# A minibinder for a nonpolar site on a polyketide cyclase

How does a small protein hold on to a surface that offers so few polar groups? This site, on a polyketide cyclase from Streptomycetaceae, is mostly leucine, valine and other nonpolar side chains, with an arginine in a bordering loop. Covering such a surface releases water, but any polar group buried along with it needs a new partner. Nothing here has been made or tested in a laboratory: all structures and binding effects are predictions.

Target sequence: MQWKTRIGVAASPDALWKVVAEVERWPEFIATMRRVEPLDDRELGPGSLVLIAQPRMPVLRWRITEWTPGRSFTWQSTSAGVTTTATHAVAPADGGSALTLGVGQTGFLAPLVGLLTGRQTRRYVEIEAMSTKSRAEESA

Starting binder, 69 residues: LTPEEIARVKREIKAGLDRLRAKYKGRLGAKADELYNRFYALGMAYPFDDEQKRILLAAFEAAFRAAPS

Here is the predicted structure of the unmutated complex.
């Protein structure tokens, strides 16, 4: 499974990035994020581990594989033979900025997991995008 | 789903996988155990319902049947 969404945000790229990058605060405004807990006692960057609990999902540990301050980050989680990659990107756009969220799944069981959970995964990513937009616009 | 229903479905997924491993062990040997472990991890990872259980077990059996010896 591979899916991506892009939405416009009425806030500067820097304001949007601040909301995106403070992942431990996501539960404050993203209803589907019950717990987001960095597992290292350092600033987030490549190799950082983050624990995420969401409804109707396994509790997953995500490893940051790419961290570009002000622009993007990517993290991966492997569970039950499926590797999920989630991308988060911020760019300037007309009216302020744009947020792009992507999700992809690979592995032996990815087709089956995508069949059984793909609608929920897309819904959760969409809620994340809209909630992040709203939070950033409140601060603008 | 209630916690009791989730637990019941997980027990039934495990029981189905136990039967599949036993059924295919003669042909597949250690490969049956490898498939079992992967499928078990998936079957326990989500709070699946009865419909999802049926889909899972059908897909698991298809994989056991198709696996090379």
């Amino acid at each position: 499974m591979q899916w991506k969404t892009r939405i416009g945000v009425a806030a500067s790229p820097d304001a949007l990035w601040k909301v995106v990058a403070e992942v431990e605060r996501w539960p404050e405004f993203i209803a589907t994020m019950r717990r987001v807990e960095p597992l290292d006692d350092r600033e987030l960057g490549p190799g950082s581990l983050v624990l995420i609990a969401q409804p109707r999902m396994p509790v997953l540990r995500w490893r940051i594989t790419e961290w570009t301050p002000g622009r993007s980050f990517t993290w991966q989680s492997t569970s039950a033979g499926v590797t999920t990659t989630a991308t988060h990107a911020v760019a300037p756009a007309d009216g302020g900025s744009a947020l792009t969220l992507g999700v992809g799944q690979t592995g032996f069981l990815a087709p089956l997991v995508g069949l059984l959970t793909g609608r929920q995964t897309r819904r959760y990513v969409e809620i994340e995008a809209m909630s992040t937009k709203s939070r950033a616009e409140e601060s603008a | 789903l209630t916690p009791e229903e989730i637990a019941r479905v997980k027990r039934e997924i495990k029981a189905g996988l136990d039967r599949l491993r036993a059924k295919y062990k003669g042909r597949l040997g250690a490969k049956a155990d490898e498939l079992y472990n992967r499928f078990y991890a998936l079957g326990m990872a989500y709070p699946f319902d009865d419909e999802q259980k049926r889909i899972l077990l059908a897909a698991f059996e298809a994989a056991f049947r198709a696996a090379p010896s």

The binder meets the target with helix 2, helix 3 and the loop between them. Every replacement is made in the binder, and each design is compared with its parent, the best design so far.

## The loop and helix 2

What happens on changing alanine 30 to glutamate, tyrosine 46 to tryptophan and proline 47 to aspartate? The design underperforms in silico. Position 30, in helix 2, has no lasting contact either way. In the loop, Trp46 keeps the tyrosine's contacts with target Met57, Pro58 and Thr117, but Asp47 only grazes target Arg56, where the proline rested. The binder's Ala41 also leaves target Ala80. No single replacement can be blamed.

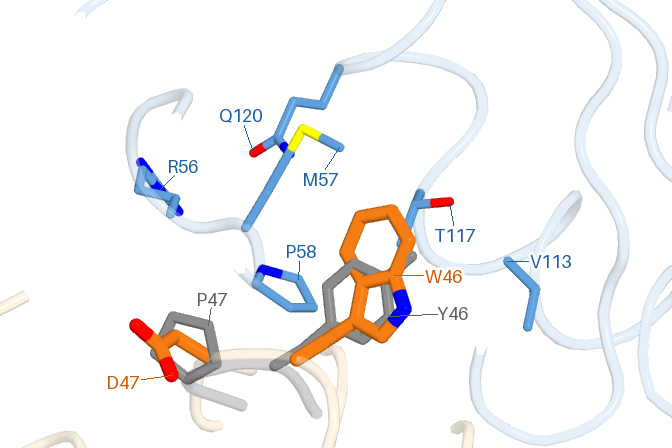
Tyrosine 46 to tryptophan and proline 47 to aspartate near target Arg56, Met57, Pro58 and Thr117, with old side chains gray, new ones orange and target residues blue. Throughout, dashed lines are the polar contacts of just the one model drawn; the text goes by what most predictions agree on, which may be fewer bonds.

How does phenylalanine 48 to valine fare? The predicted effect is negative. The parent's loop lays this ring against target Leu116, whereas the new design has no reliable placement on the target. Valine is nonpolar too, but probably too short to do the same job.

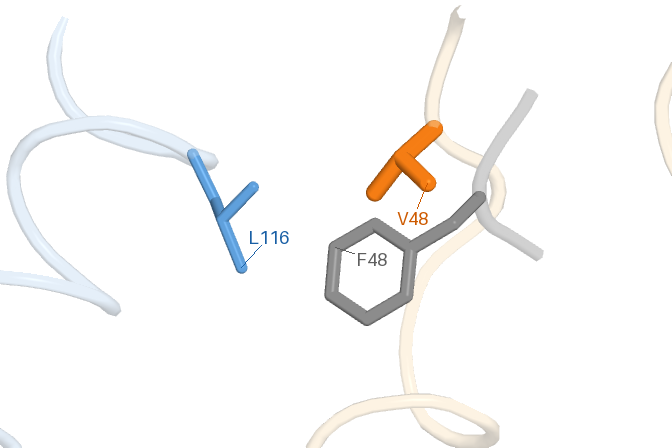
Phenylalanine 48 to valine beside target Leu116.

What about tyrosine 40 to phenylalanine with leucine 42 to valine? This design is inferior by the score. Both lie in helix 2, though neither ring at 40 steadily touches the target. Leu42 reaches target Ala80, Leu109, Leu112 and Val113, while Val42 keeps only Leu109. The lost packing may matter in this setting, but the two replacements are not separated.

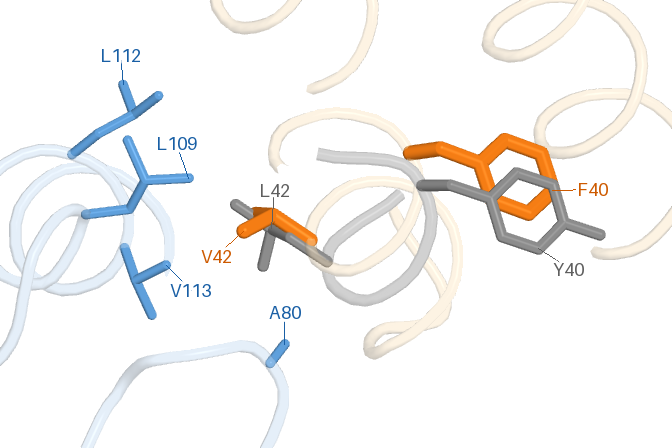
Leucine 42 to valine and tyrosine 40 to phenylalanine, with target Ala80, Leu109, Leu112 and Val113.

## Helix 3 and its neighbors

What comes of proline 47 to aspartate, lysine 53 to arginine and leucine 56 to phenylalanine? The design is more likely to bind, by the model, and becomes the parent with all three replacements. In helix 3, Phe56 covers target Leu112 and Leu116 as the leucine did, but with a broader face, while position 53 stays out of contact. Asp47 rests against target Arg56, a plausible neighbor for a negative charge. The binder's Phe39 gains target Leu112, and its Ala45 gains target Pro58. The credit belongs to the set.

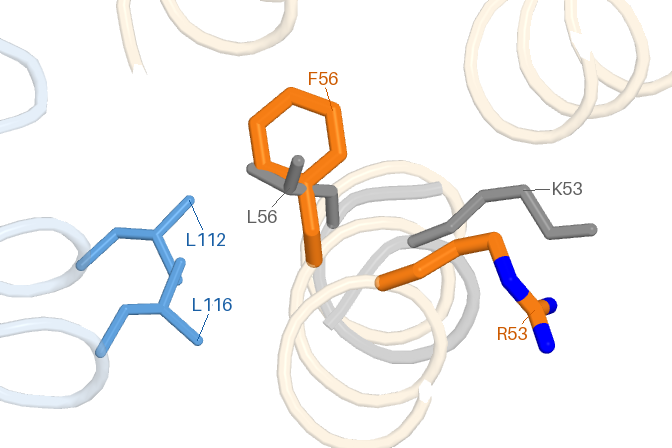
Leucine 56 to phenylalanine and lysine 53 to arginine, with target Leu112 and Leu116.

What is the effect of aspartate 47 to tyrosine with glutamine 52 to aspartate? The pair underperforms in silico. Tyr47 still lies against target Arg56. The parent's Gln52, in helix 3, hydrogen bonds to that arginine and to the backbone of target Leu116; Asp52 touches Leu116 but makes neither bond, perhaps because it is shorter and cannot donate. The binder's Ala45 also loses target Pro58.

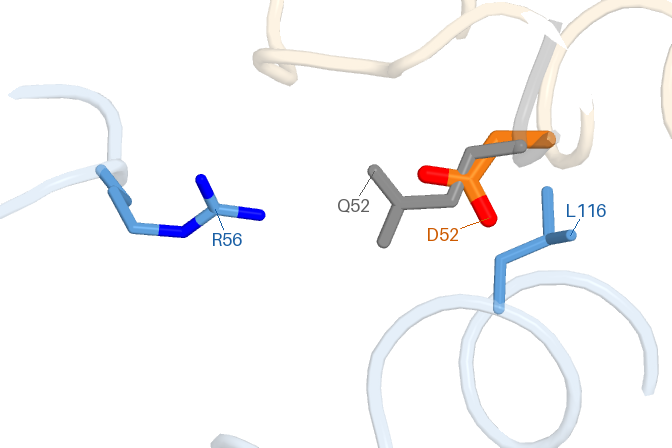
Glutamine 52 to aspartate near target Arg56 and Leu116.

How does arginine 38 to lysine compare? The predicted effect is neutral, and the parent stays. Either side chain reaches from helix 2 to target Phe108, suggesting that a long, positively charged residue serves here without needing arginine's particular tip.

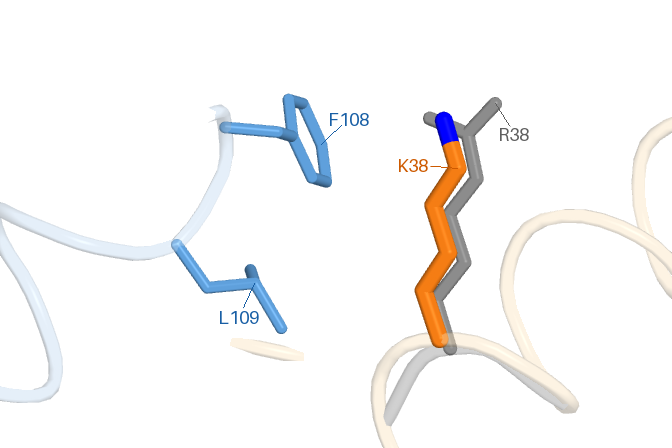
Arginine 38 to lysine near target Phe108 and Leu109.

And leucine 42 to isoleucine with glutamine 52 to leucine? The design is far less likely to bind, by the model, and its position on the target is uncertain. The parent's Leu42 touches target Ala80, Leu109 and Val113. Isoleucine keeps that nonpolar character, whereas leucine at 52 cannot make glutamine's hydrogen bonds. Their loss is a plausible cause, though not an isolated one.

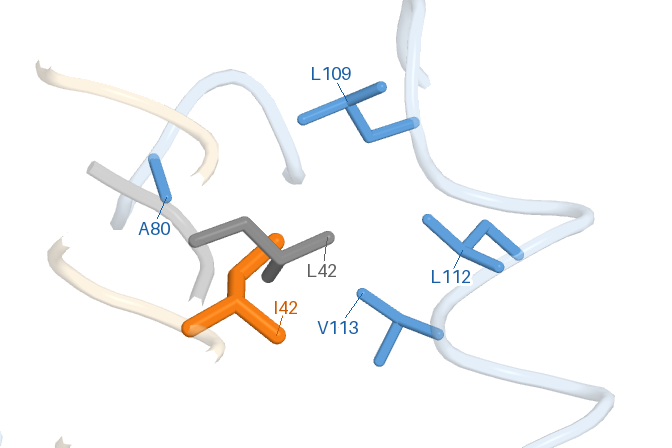
Leucine 42 to isoleucine among target Ala80, Leu109, Leu112 and Val113.

What follows from phenylalanine 39 to leucine, isoleucine 55 to valine and phenylalanine 56 to tyrosine? The result is inferior by the score. Leu39 gives up the ring's contacts with target Leu109 and Leu112. In helix 3, Val55 keeps target Leu116 and adds Leu115, but Tyr56 loses Leu112, and Gln52 no longer packs against Leu116. Uncovering target Leu112 from two sides may be the main cost.

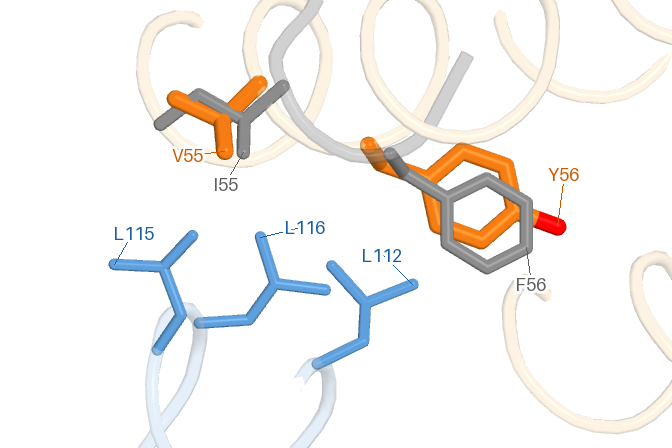
Isoleucine 55 to valine and phenylalanine 56 to tyrosine beside target Leu112, Leu115 and Leu116.

## The face of helix 2

How does the binder respond to leucine 42 to phenylalanine, tyrosine 46 to leucine and isoleucine 55 to tyrosine? The predicted effect is strongly negative, and no dependable complex emerges. The parent has aliphatic residues at 42 and 55, against target Leu109 and Leu116 respectively, and a ring at 46 against target Pro58 and Thr117. Reversing that pattern may crowd two positions and underfill the other.

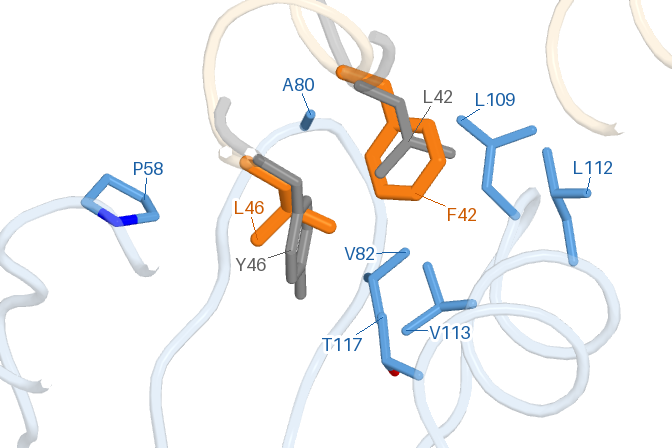
Leucine 42 to phenylalanine and tyrosine 46 to leucine, with target Pro58, Ala80, Leu109, Val113 and Thr117.

What does leucine 42 to isoleucine do alongside alanine 45 to tyrosine? The design underperforms in silico. Ile42 keeps target Ala80, Leu109 and Val113. Tyr45, in helix 2, retains target Pro58 and reaches on to Leu60 and Ser79, while the binder's Tyr46 trades target Pro58 for Val113. The added bulk may displace its neighbor, so a wider footprint need not mean a better fit.

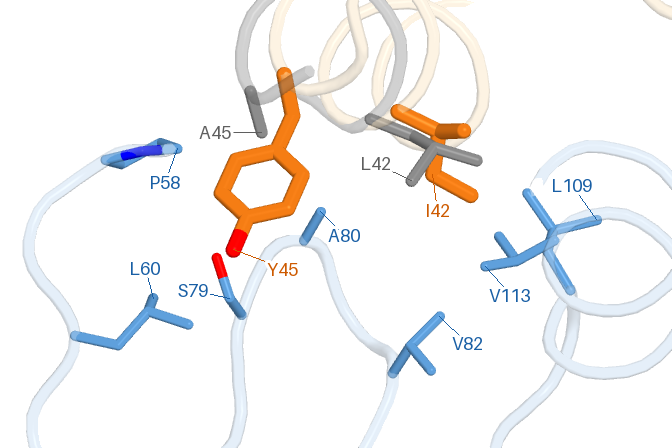
Leucine 42 to isoleucine and alanine 45 to tyrosine near target Pro58, Leu60, Ser79, Ala80, Leu109 and Val113.

What about arginine 38 to phenylalanine, phenylalanine 39 to tyrosine and leucine 42 to lysine? This design is far inferior by the score and cannot be placed with confidence. The parent's residues here cover target Phe108, Leu109 and their nonpolar neighbors. Lys42 would bring a charge among target Ala80, Leu109 and Val113, making it the likeliest suspect on chemical grounds.

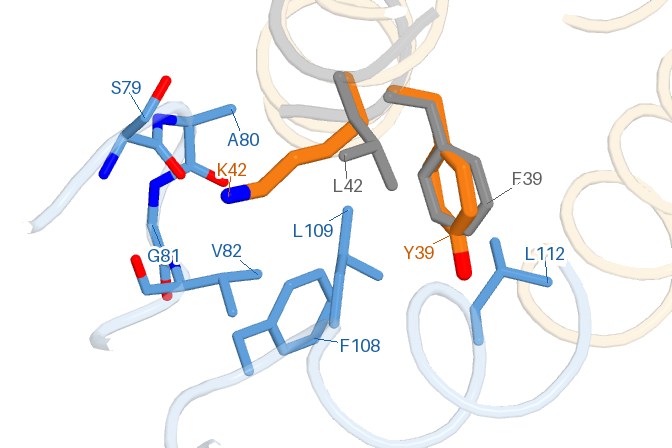
Leucine 42 to lysine and phenylalanine 39 to tyrosine, overlaid on the parent's pose, near target Ala80, Phe108, Leu109 and Leu112.

How does phenylalanine 39 to glutamine fare alone? The binder is much less likely to bind, by the model, and its docking becomes unreliable. An amide replaces the ring that covered target Leu109 and Leu112, side chains that offer it no hydrogen bonds. This position appears to need a large nonpolar face.

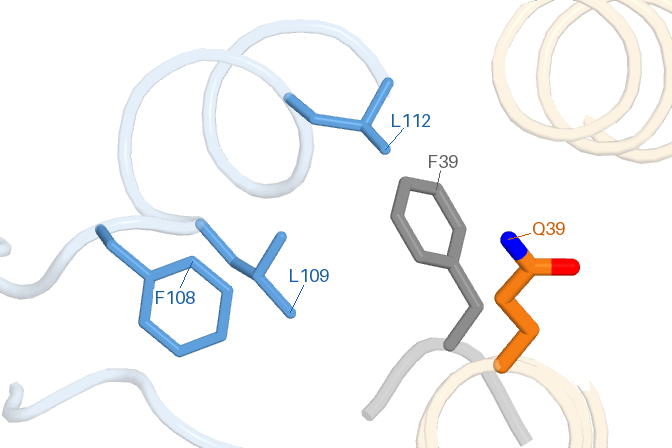
Phenylalanine 39 to glutamine near target Phe108, Leu109 and Leu112.

## Across the loop and both helices

What does tyrosine 46 to tryptophan do by itself? The design performs about the same in silico and is not carried forward. Trp46 keeps target Pro58 and Thr117 and adds Met57. The larger ring seems to fit, but brings no clear gain in this parent.

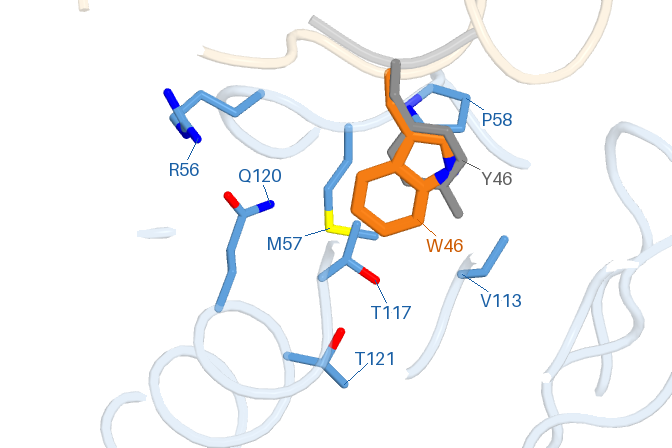
Tyrosine 46 to tryptophan among target Arg56, Met57, Pro58, Val113 and Thr117.

What results from phenylalanine 39 to arginine, alanine 45 to serine and aspartate 49 to glutamine? The predicted effect is sharply negative, with no trustworthy binding geometry. In the parent, Ala45 touches target Pro58, and Asp49 in the loop just brushes target Arg56. Arg39 would put a charge against target Leu109 and Leu112, which fits the glutamine result, although all three replacements may contribute.

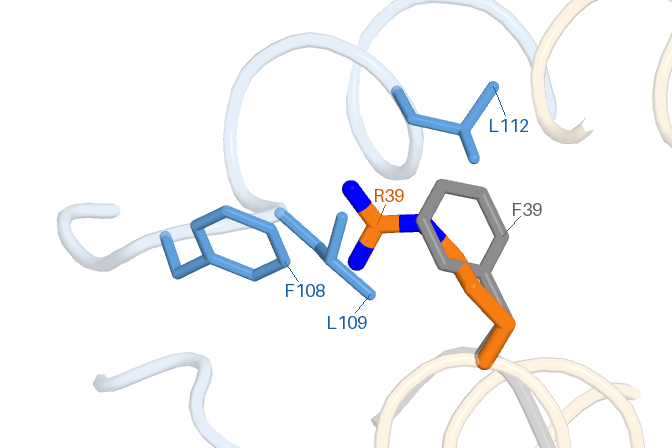
Phenylalanine 39 to arginine, overlaid on the parent's pose, near target Phe108, Leu109 and Leu112.

How do tyrosine 46 to arginine, isoleucine 55 to valine and phenylalanine 56 to tryptophan combine? They underperform by a wide margin in silico, leaving the binder's placement unresolved. Position 46 loses the ring that met target Pro58 and Thr117, while both helix 3 replacements reshape the surface against target Leu116. The new charge or the altered fit could be responsible.

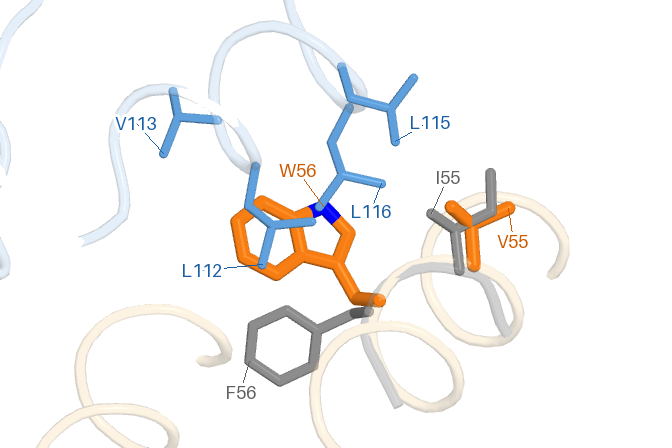
Phenylalanine 56 to tryptophan and isoleucine 55 to valine, overlaid on the parent's pose, with target Leu112, Leu115 and Leu116.

And phenylalanine 39 to tyrosine with alanine 59 to isoleucine? The design is greatly inferior by the score, with no convincing pose. In the parent, both positions touch target Leu112, from helix 2 and helix 3 respectively. Tyrosine adds only a hydroxyl, whereas isoleucine is much bulkier than alanine and may not have room.

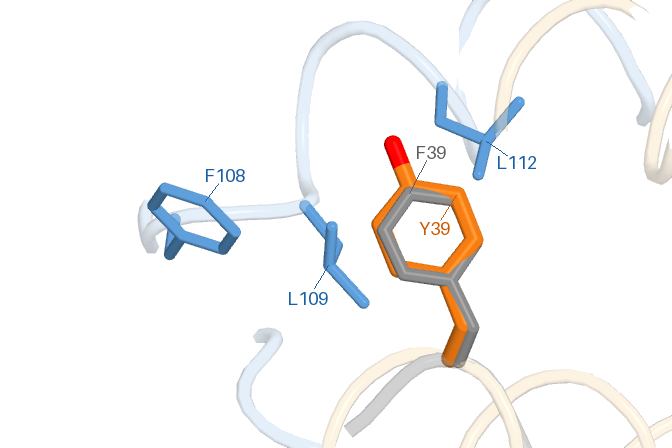
Phenylalanine 39 to tyrosine near target Phe108, Leu109 and Leu112.

What happens with leucine 42 to valine alone? The predicted effect is positive, and this design becomes the parent. Val42 keeps target Ala80, Leu109 and Val113, and the binder's Tyr46 now reaches Val113 too. The shorter side chain may let its neighbor settle closer. Valine lost contacts earlier, in a different parent and alongside Phe40, so its value seems to depend on its surroundings.

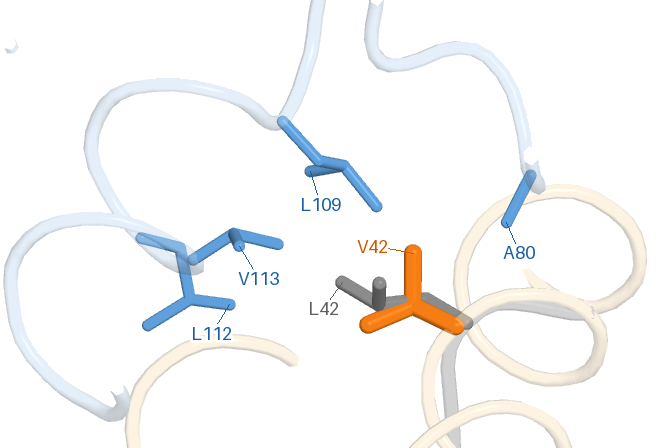
Leucine 42 to valine among target Ala80, Leu109, Leu112 and Val113.

What comes of phenylalanine 39 to tyrosine with tyrosine 46 to tryptophan? The design outperforms its parent in silico, and both replacements are kept. Tyr39 preserves the contacts with target Leu109 and Leu112. Trp46 holds target Pro58, Val113 and Thr117 and exchanges Met57 for Val82, while the binder's Val42 loses target Ala80. Valine may leave room for the larger ring, but neither replacement is isolated here. Tyr39's earlier poor showings probably reflect the residues that accompanied it.

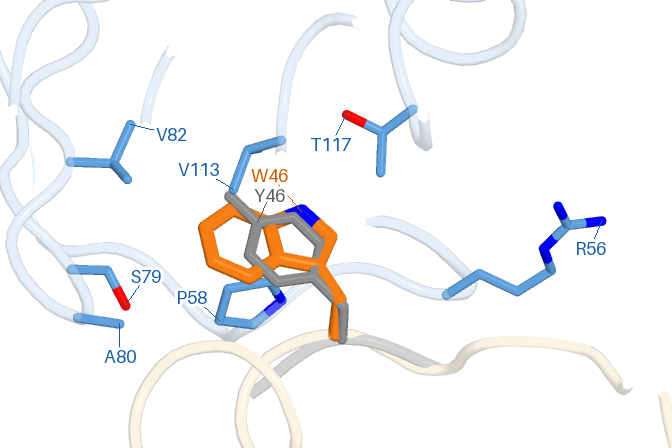
Tyrosine 46 to tryptophan near target Pro58, Val82, Val113 and Thr117.

## The whole interface

That design is the best overall, far more likely to bind than the start, by the model, and its interface is predicted with confidence. It carries Tyr39, Val42, Trp46, Asp47, Arg53 and Phe56.

Final binder: LTPEEIARVKREIKAGLDRLRAKYKGRLGAKADELYNRYYAVGMAWDFDDEQRRIFLAAFEAAFRAAPS

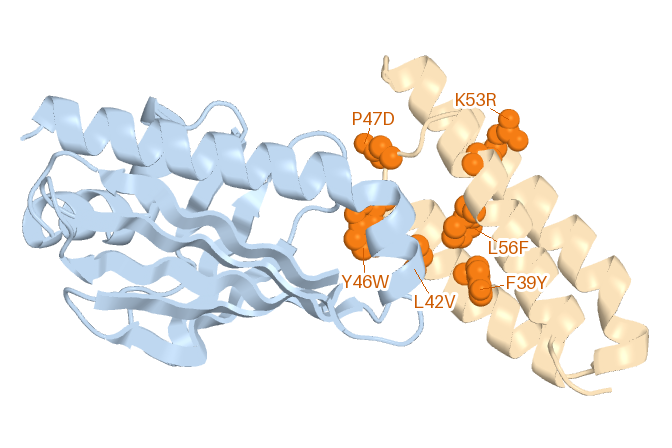
The final complex, with the target pale blue, the binder pale orange and side chains that differ from the start as orange spheres.

What does this target want from a binder? The predictions favor close nonpolar cover of its Leu109, Leu112, Val113 and Leu116. On the binder, that means aromatic rings at 39, 46, 48 and 56, a compact aliphatic residue at 42, isoleucine at 55, and small residues at 45 and 59. Polar groups suit the margins: Gln52 bonds to the backbone of target Leu116, Asp47 sits beside target Arg56, and arginine or lysine at 38 meets target Phe108.

The predictions disfavor glutamine at 39 and valine at 48. With less certainty, since these came in combinations, they also argue against charges at 39, 42 or 46, extra bulk at 45 or 59, and giving up the hydrogen bonding of Gln52.